The starting design is an antibody Fv directed at cystatin A, an inhibitor of cysteine proteases.

Target: MMPGGLTEAKPATPEIQEIANEVKPQLEEQTNQSFEEFEAVEYKTQVVAGINYYIKVRVGHNTYIHMKIFKPLPQQRQSLTLTGYQTDKSKEDELTGF

Starting design: VH: QVQLVQSGAEVKKPGSSVKVSCKASGGTISVYAMHWVRQAPGQGLEWMGEIWAGAVYTDYNQRFKGRVTITADESTSTAYMELSSLRSEDTAVYYCARAKSLSLIYRIEIWGQGTLVTVSS VL: DIVMTQTPLSLSVTPGQPASISCRSSQSLLHSNGNNLLHWYLQKPGQSPQLLIYEASNRFSGVPDRFSGSGSGTDFTLKISRVEAEDVGVYYCMQDLQSPYTFGQGTKLEIK

Predicted structure:
Amino acid sequence: MMPGGLTEAKPATPEIQEIANEVKPQLEEQTNQSFEEFEAVEYKTQVVAGINYYIKVRVGHNTYIHMKIFKPLPQQRQSLTLTGYQTDKSKEDELTGF
Amino acid sequence: QVQLVQSGAEVKKPGSSVKVSCKASGGTISVYAMHWVRQAPGQGLEWMGEIWAGAVYTDYNQRFKGRVTITADESTSTAYMELSSLRSEDTAVYYCARAKSLSLIYRIEIWGQGTLVTVSS
Amino acid sequence: DIVMTQTPLSLSVTPGQPASISCRSSQSLLHSNGNNLLHWYLQKPGQSPQLLIYEASNRFSGVPDRFSGSGSGTDFTLKISRVEAEDVGVYYCMQDLQSPYTFGQGTKLEIK
């Protein structure tokens, strides 16, 4: 395993949107909200024993949520997990490690 | 819909190497494990190995260790399998494969069209 | 390596009749998460393999319900309730519990 720093921000791809959508139910449960808009706009990654994804998702007009999502190594045979989030973010707020 | 598109058929001499490409349409390959499986004419399926580019993780069937190298280029969404020191027994169709969706990213669910590699003198 | 043994290796079936294919592994395929990591694939003539059944008993997206899988541990069965002409090909079981991932020898299904 190689301990990884957080990458530079990259524009979201269809795969990143798919990751966001996969954990959306977990986010909705934990925030007790339903999100009609849920557009991934950018992301950072961090190599761990698997990958942490930090995804900025637009959920309204200048209203963003930063999500931390863990993708385990294949041998763990486990689904993606929402491991943290930060609400009430703006477009200008930078994704950080949390 | 995600498609895996592989490079074309190749004819090789014994002792040489071959590098087969597999491009995933519509995105980055770092999200999924990409597998390589081969099938000799009239024979069954044989798993060669896998790569998770984003996790910097590879795993090889020990039967091929030392001769197979699996790599990925995230900028082009392309995985590669290189087999060296080719023998006539390596004549086979080589497939790439990966999961269809993120629910279980490690599974072999969708397959490329296959690449015939013929090794003959 | 986990050895996967299929029986029969060849099967000739009248259309509309059932078919059954057995797969036995040399060790248990039950993962600590409760799932049996045993999958079934069909390779139709001239095509790439396609997933039919995952984790012993779950039909993959788009697979007709005439296909069903069962079994646990080391003994697994694929059943086709009524064979159709489009079902012709070679059926493989595969395990991904432990590297290297391994396939059965294949069962060729033909229409008679």
């Amino acid at each position: 395993m190689m301990p990884g720093g957080l990458t530079e921000a990259k524009p979201a791809t269809p795969e990143i949107q798919e990751i966001a959508n996969e954990v959306k139910p977990q986010l909705e449960e934990q925030t007790n909200q339903s999100f009609e808009e849920f557009e991934a706009v950018e992301y950072k990654t961090q190599v761990v024993a698997g990958i942490n994804y930090y995804i900025k998702v637009r959920v309204g007009h200048n209203t963003y949520i930063h999500m931390k999502i863990f993708k385990p190594l294949p041998q763990q045979r486990q689904s993606l997990t929402l491991t943290g989030y930060q609400t009430d973010k703006s477009k200008e707020d930078e994704l950080t490690g949390f | 819909q995600v498609q895996l598109v592989q490079s074309g058929a190749e004819v090789k001499k014994p002792g040489s190497s071959v590098k087969v490409s597999c491009k995933a349409s519509g995105g980055t390959i770092s999200v999924y494990a990409m597998h390589w499986v081969r099938q000799a004419p009239g024979q069954g399926l044989e798993w060669m190995g896998e790569i998770w580019a984003g996790a910097v993780y590879t795993d090889y069937n020990q039967r091929f260790k030392g001769r197979v190298t699996i790599t990925a280029d995230e900028s082009t969404s392309t995985a590669y399998m290189e087999l060296s020191s080719l023998r006539s027994e390596d004549t086979a169709v080589y497939y790439c494969a990966r999961a269809k969706s993120l629910s279980l990213i490690y599974r072999i669910e969708i397959w490329g069209q296959g690449t015939l590699v013929t090794v003959s003198s | 390596d986990i050895v996967m043994t299929q029986t029969p290796l060849s099967l000739s079936v009248t259309p509309g009749q059932p078919a059954s294919i057995s797969c036995r592994s040399s060790q248990s395929l039950l993962h600590s998460n409760g799932n049996n990591l045993l999958h079934w694939y069909l390779q139709k003539p001239g095509q790439s393999p396609q997933l039919l059944i995952y984790e012993a008993s779950n039909r993959f997206s788009g697979v007709p319900d005439r296909f069903s899988g069962s079994g646990s541990g080391t003994d697994f069965t694929l059943k086709i309730s009524r064979v159709e002409a489009e079902d012709v090909g070679v059926y493989y079981c595969m395990q991904d519990l432990q590297s290297p991932y391994t396939f059965g020898q294949g069962t060729k299904l033909e229409i008679k």

All structures and binding effects here are computed, not measured. Heavy- and light-chain residues carry the prefixes H: and L:, target residues have none, and numbering is sequential along each chain.

H:T28, H:V31, H:Y32 and H:L102 lie along the target helix bearing E15, E18 and I19. H:W52 covers the stretch from K71 to P74, while H:Y106 and the light-chain loops surround R77.

Q: H:T28 in CDR-H1 rests against E15 and hydrogen-bonds to it through the backbone, while H:S103 in CDR-H3 grazes E22. What do H:T28S and H:S103G do?

A: They are expected to help, and become the running best. Serine keeps both E15 contacts, glycine brushes R77 through L80, and framework residue H:E74 gains a salt bridge to K10. Glycine's flexibility may let CDR-H3 settle better, though neither substitution is tested alone.

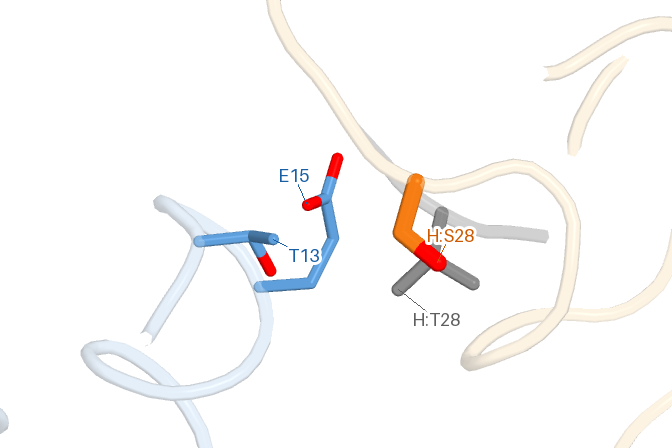
H:T28S beside T13 and E15, with the old side chain gray, the new one orange and target residues blue. Each close-up shows one of several predicted models, with close polar atoms joined by dashes; the text follows the consensus of the predictions, so the two can differ.

Q: In CDR-H3, H:K100 forms a salt bridge with E18, and the H:S101 backbone bonds to K71. What about H:K100R with H:S101N?

A: This step is expected to help and is carried forward. Both interactions persist, asparagine adds packing against K71, and H:L104 gains contacts with Q78 and S79. The pair probably fills the interface better while keeping a positive charge opposite the acidic helix.

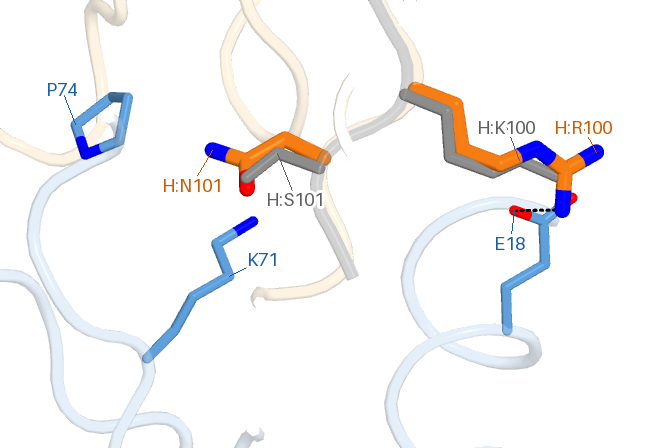
H:K100R and H:S101N with E18, K71 and P74.

Q: H:G54 in CDR-H2 skims V47 and I51, and H:I105 in CDR-H3 now has no steady target contact. How do H:G54A and H:I105V fare?

A: They are expected to hurt, so the running best stands. Alanine adds a faint touch on Y53, but H:R98 stops packing against E15 and H:L104 loses its backbone bond to Q78. The smaller valine may support CDR-H3 less well.

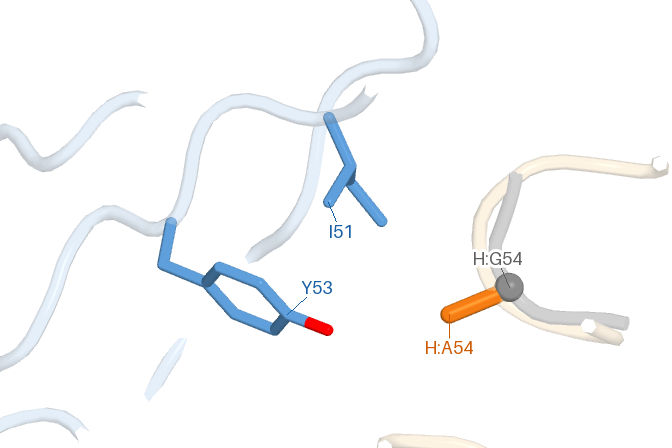
H:G54A near I51 and Y53.

Q: H:M34 in CDR-H1 has no lasting contact with the target. What if H:M34I accompanies H:G54A, at the glycine beside V47 and I51?

A: This pairing is expected to help and becomes the running best. Alanine again just reaches Y53, and isoleucine stays off the target, so the contacts do not explain the gain. Since H:G54A appears in opposite outcomes, its partner probably makes the difference.

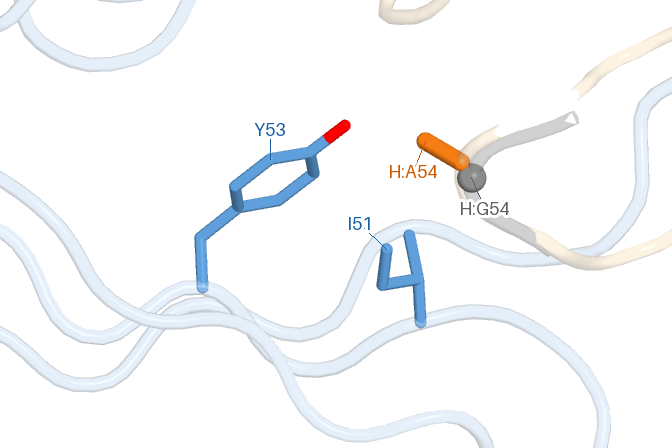
H:G54A with I51 and Y53.

Q: H:R100 forms a salt bridge with E18, and L:D96 in CDR-L3 forms one with R77. What follows from H:R100N and L:D96E?

A: The pair is expected to hurt badly and is dropped. Both bridges vanish, although L:E96 keeps a backbone bond to R77. Asparagine is short and neutral, and glutamate, despite its charge, is probably too long to meet R77 as aspartate does.

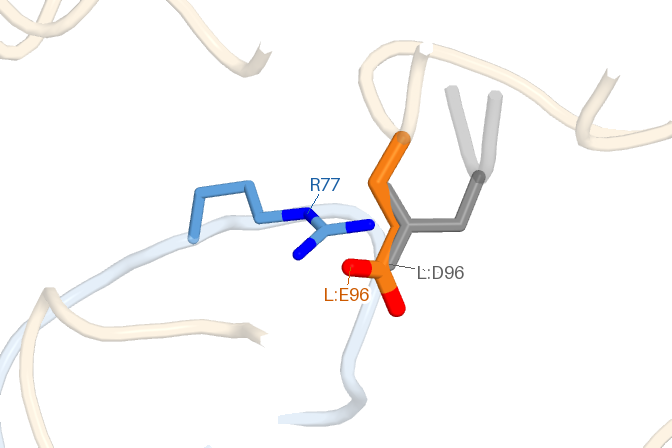
L:D96E beside R77.

Q: In CDR-H3, H:L102 lies against E18, I19 and E22, and H:L104 against Q78 and S79. What do H:L102H and H:L104F bring?

A: They are expected to hurt greatly, and neither is kept. Phenylalanine retains the Q78 and S79 contacts, but histidine leaves the helix, and the backbone bonds from H:V31 and H:N101 to K71 disappear. A polar ring may be a poor match for the nonpolar surface around I19.

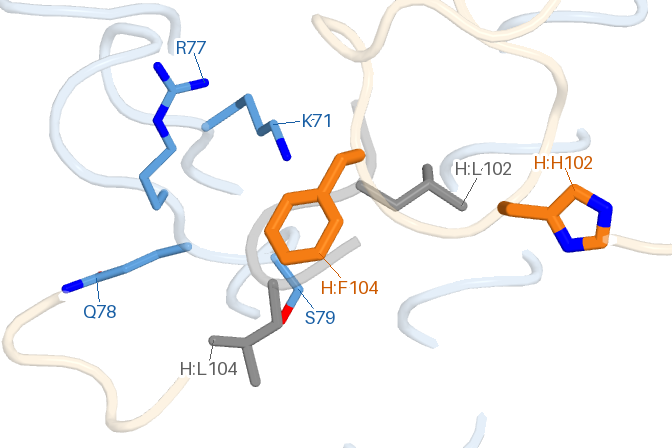
H:L102H and H:L104F with K71, R77, Q78 and S79, the old binder overlaid on the new pose.

Q: H:N101 packs against K71 and bonds to it, while L:L37 in CDR-L1 flanks R77. How about H:N101G with L:L37F?

A: This step is expected to hurt severely and is discarded. Glycine hardly reaches K71. Phenylalanine still meets R77, but the L:D96 salt bridge goes. The missing side chain may loosen the hold on K71, and the larger ring may nudge R77 aside.

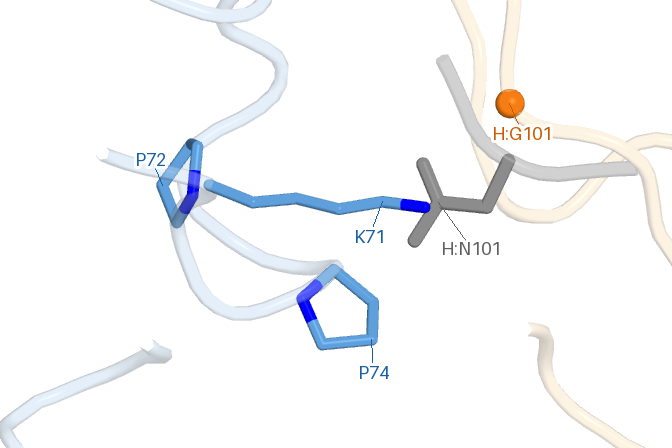
H:N101G with K71, P72 and P74.

Q: H:A54 lightly touches V47, I51 and Y53, and L:N33 in CDR-L1 hydrogen-bonds to the R77 backbone. What happens with H:A54L and L:N33E?

A: The running best stays, as these are expected to hurt considerably. Leucine nestles against T45, I51 and Y53, yet glutamate only grazes S79, and H:Y106 also lets go of R77. The added hydrophobic contact apparently cannot repay the losses around that arginine.

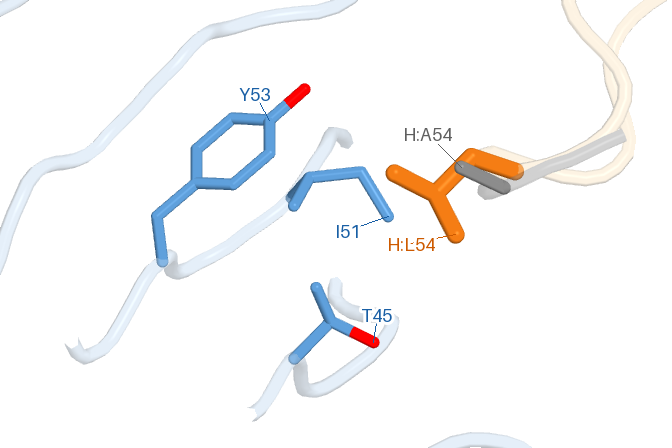
H:A54L with T45, I51 and Y53.

Q: H:G27 in CDR-H1 brushes E15, and H:A55 in CDR-H2 brushes V47, G50 and I51. What comes of H:G27L and H:A55L?

A: They are expected to hurt a great deal and are set aside. H:L55 presses against G50 and I51, but H:L27 gains nothing, and neighbouring H:S28 loses T13 and E15. Either bulky side chain could be shifting CDR-H1 off the helix.

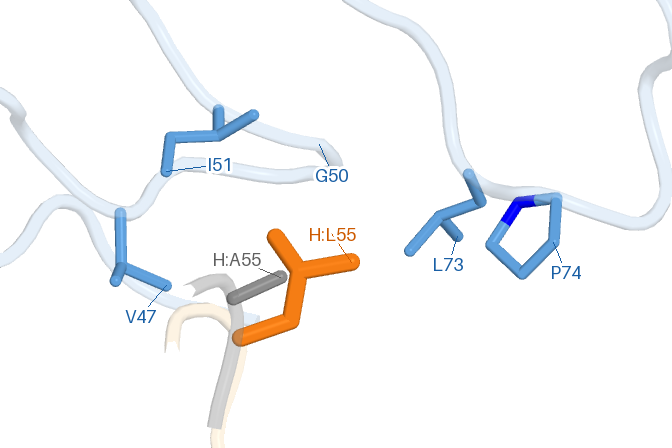
H:A55L among V47, G50, I51, L73 and P74.

Q: H:V31 contacts E15 and I16 and bonds to K71 through its backbone, while H:W52 spans I51, K71, L73 and P74. What of H:V31I with H:W52D?

A: The combination is expected to hurt sharply and is not kept. Aspartate retains only P74, while isoleucine trades I16 for I19 and loses the K71 bond. A small charged group probably cannot replace tryptophan's broad ring on this largely nonpolar patch.

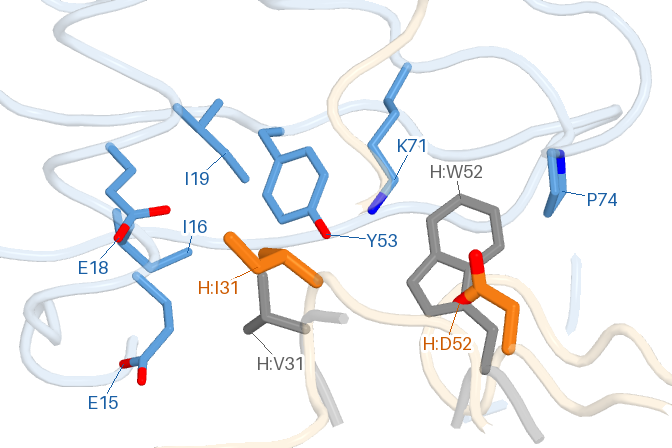
H:V31I and H:W52D with E15, I16, I19, K71 and P74.

Q: H:V31 and H:L102 meet the same helix, one at E15 and I16, the other at E18, I19 and E22. How do H:V31L and H:L102I compare?

A: They are expected to hurt heavily, so both are dropped. H:L31 only skims E15 and Y53, H:I102 exchanges E22 for E15, and H:Y32 loses its hydrogen bond to E18. Shape seems to matter here as well as hydrophobicity.

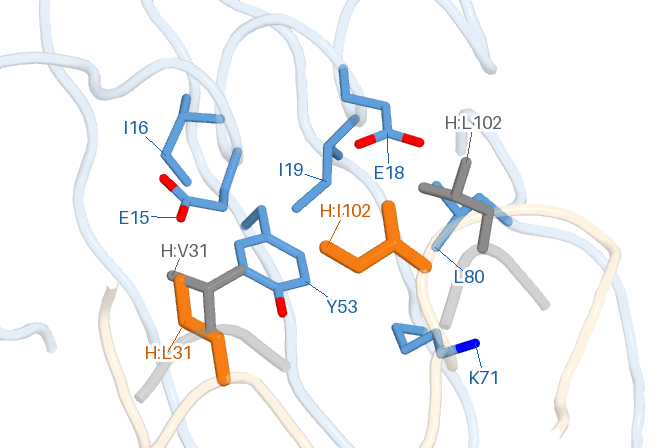
H:V31L and H:L102I with E15, I16, E18, I19 and Y53.

Q: H:G26 in CDR-H1 just reaches P14, and L:N33 bonds to the R77 backbone. What do H:G26M and L:N33Q do?

A: This step is expected to hurt markedly and is abandoned. Methionine merely grazes E15, and H:S28 and H:V31 lose packing. Glutamine, like glutamate earlier, gives up R77 for a faint touch on S79, suggesting that this bond needs asparagine's shorter reach.

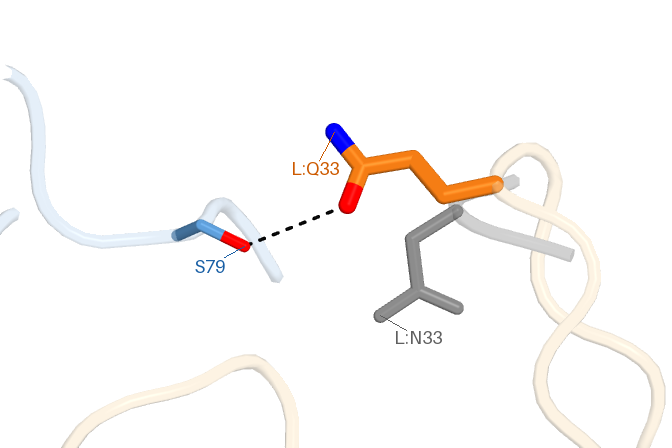
L:N33Q near S79, the old binder overlaid on the new pose.

Q: H:Y106 in CDR-H3 leans on P74 and R77, and L:D96 pairs with the charge of R77. What about H:Y106L with L:D96E?

A: They are expected to hurt, leaving the running best in place. Leucine keeps both of tyrosine's partners, but glutamate again loses the salt bridge, a plausible source of the cost.

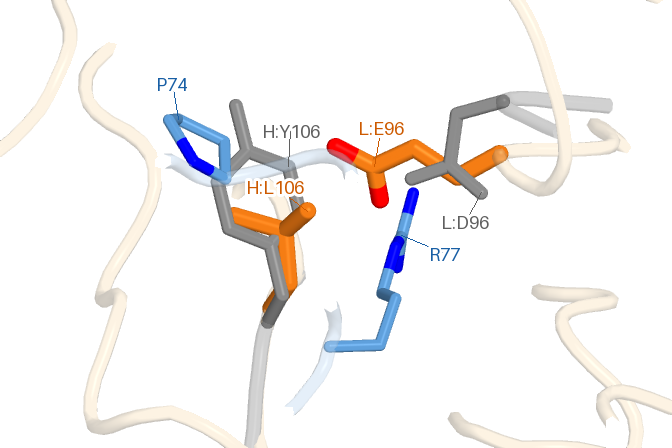
H:Y106L and L:D96E with P74 and R77.

Q: H:V31 sits against E15 and I16, H:N101 sits against K71, and both backbones bond to K71. How do H:V31I and H:N101F fare?

A: The pair is expected to hurt and is not carried forward. Both K71 bonds survive and phenylalanine adds P74, but the I16 contact and the bond from H:Y32 to E18 are lost. Those losses accompany every enlargement of H:V31, hinting at limited room.

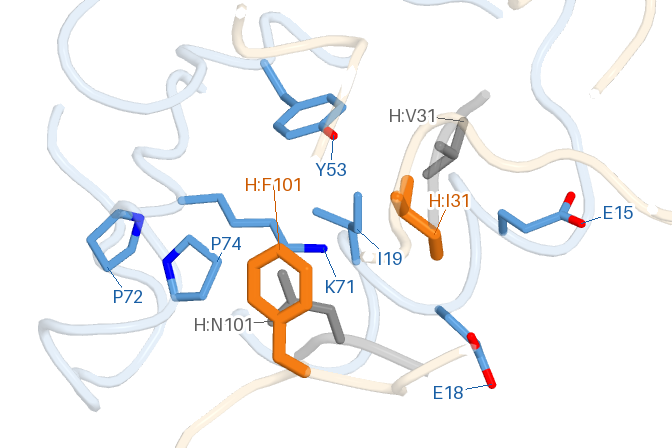
H:V31I and H:N101F with E15, E18, K71 and P74.

Q: H:G103 brushes R77 through L80, and H:L104 rests on Q78 and S79. What results from H:G103P and H:L104T?

A: These substitutions are expected to hurt substantially and are discarded. Proline faintly touches E22 and K71, and threonine has no steady contact. Proline may restrict the loop's shape, while threonine offers less nonpolar surface than leucine.

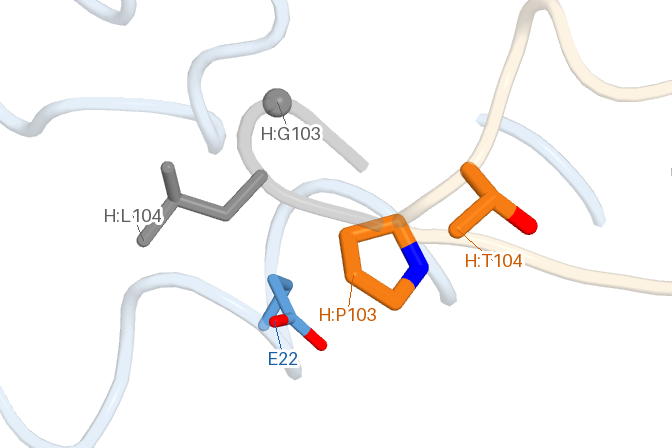
H:G103P and H:L104T near E22, the old binder overlaid on the new pose.

The overall best comes from the fourth step and carries H:T28S, H:M34I, H:G54A, H:K100R, H:S101N and H:S103G. Together these are expected to help greatly relative to the start, and the interface is predicted with moderate confidence.

Final design: VH: QVQLVQSGAEVKKPGSSVKVSCKASGGSISVYAIHWVRQAPGQGLEWMGEIWAAAVYTDYNQRFKGRVTITADESTSTAYMELSSLRSEDTAVYYCARARNLGLIYRIEIWGQGTLVTVSS VL: DIVMTQTPLSLSVTPGQPASISCRSSQSLLHSNGNNLLHWYLQKPGQSPQLLIYEASNRFSGVPDRFSGSGSGTDFTLKISRVEAEDVGVYYCMQDLQSPYTFGQGTKLEIK

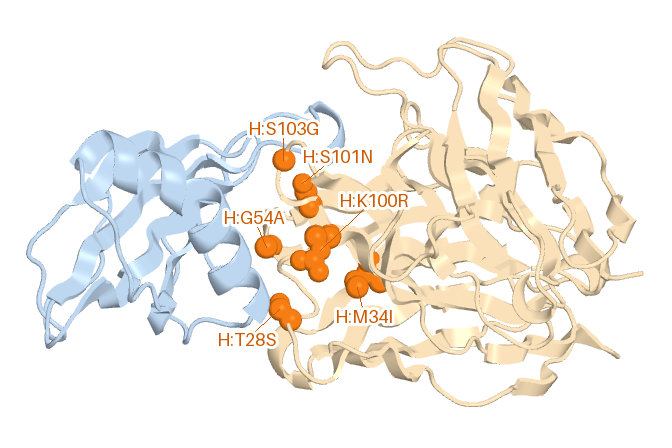
The final complex, with the target pale blue, the binder pale orange and side chains that differ from the start as orange spheres.

Along the target's acidic helix, the predictions favor positive charges, with H:R98 facing E15 and H:R100 facing E18. They also favor close-fitting aliphatic side chains at H:V31 and H:L102, supported by H:S28 and H:Y32. Around K71 and P74, they prefer the broad aromatic H:W52 and the compact amide H:N101. Near Q78 and S79, they prefer flexible H:G103 beside hydrophobic H:L104. R77 is best served in the models by short polar partners, L:N33 and L:D96, with H:Y106, L:H31 and L:L37 packed around it.

Because substitutions come in pairs, individual blame remains an inference. Still, the predictions argue against lengthening the polar partners of R77, removing the charge opposite E18, enlarging H:V31, stiffening CDR-H3, or adding bulk at the expense of existing contacts.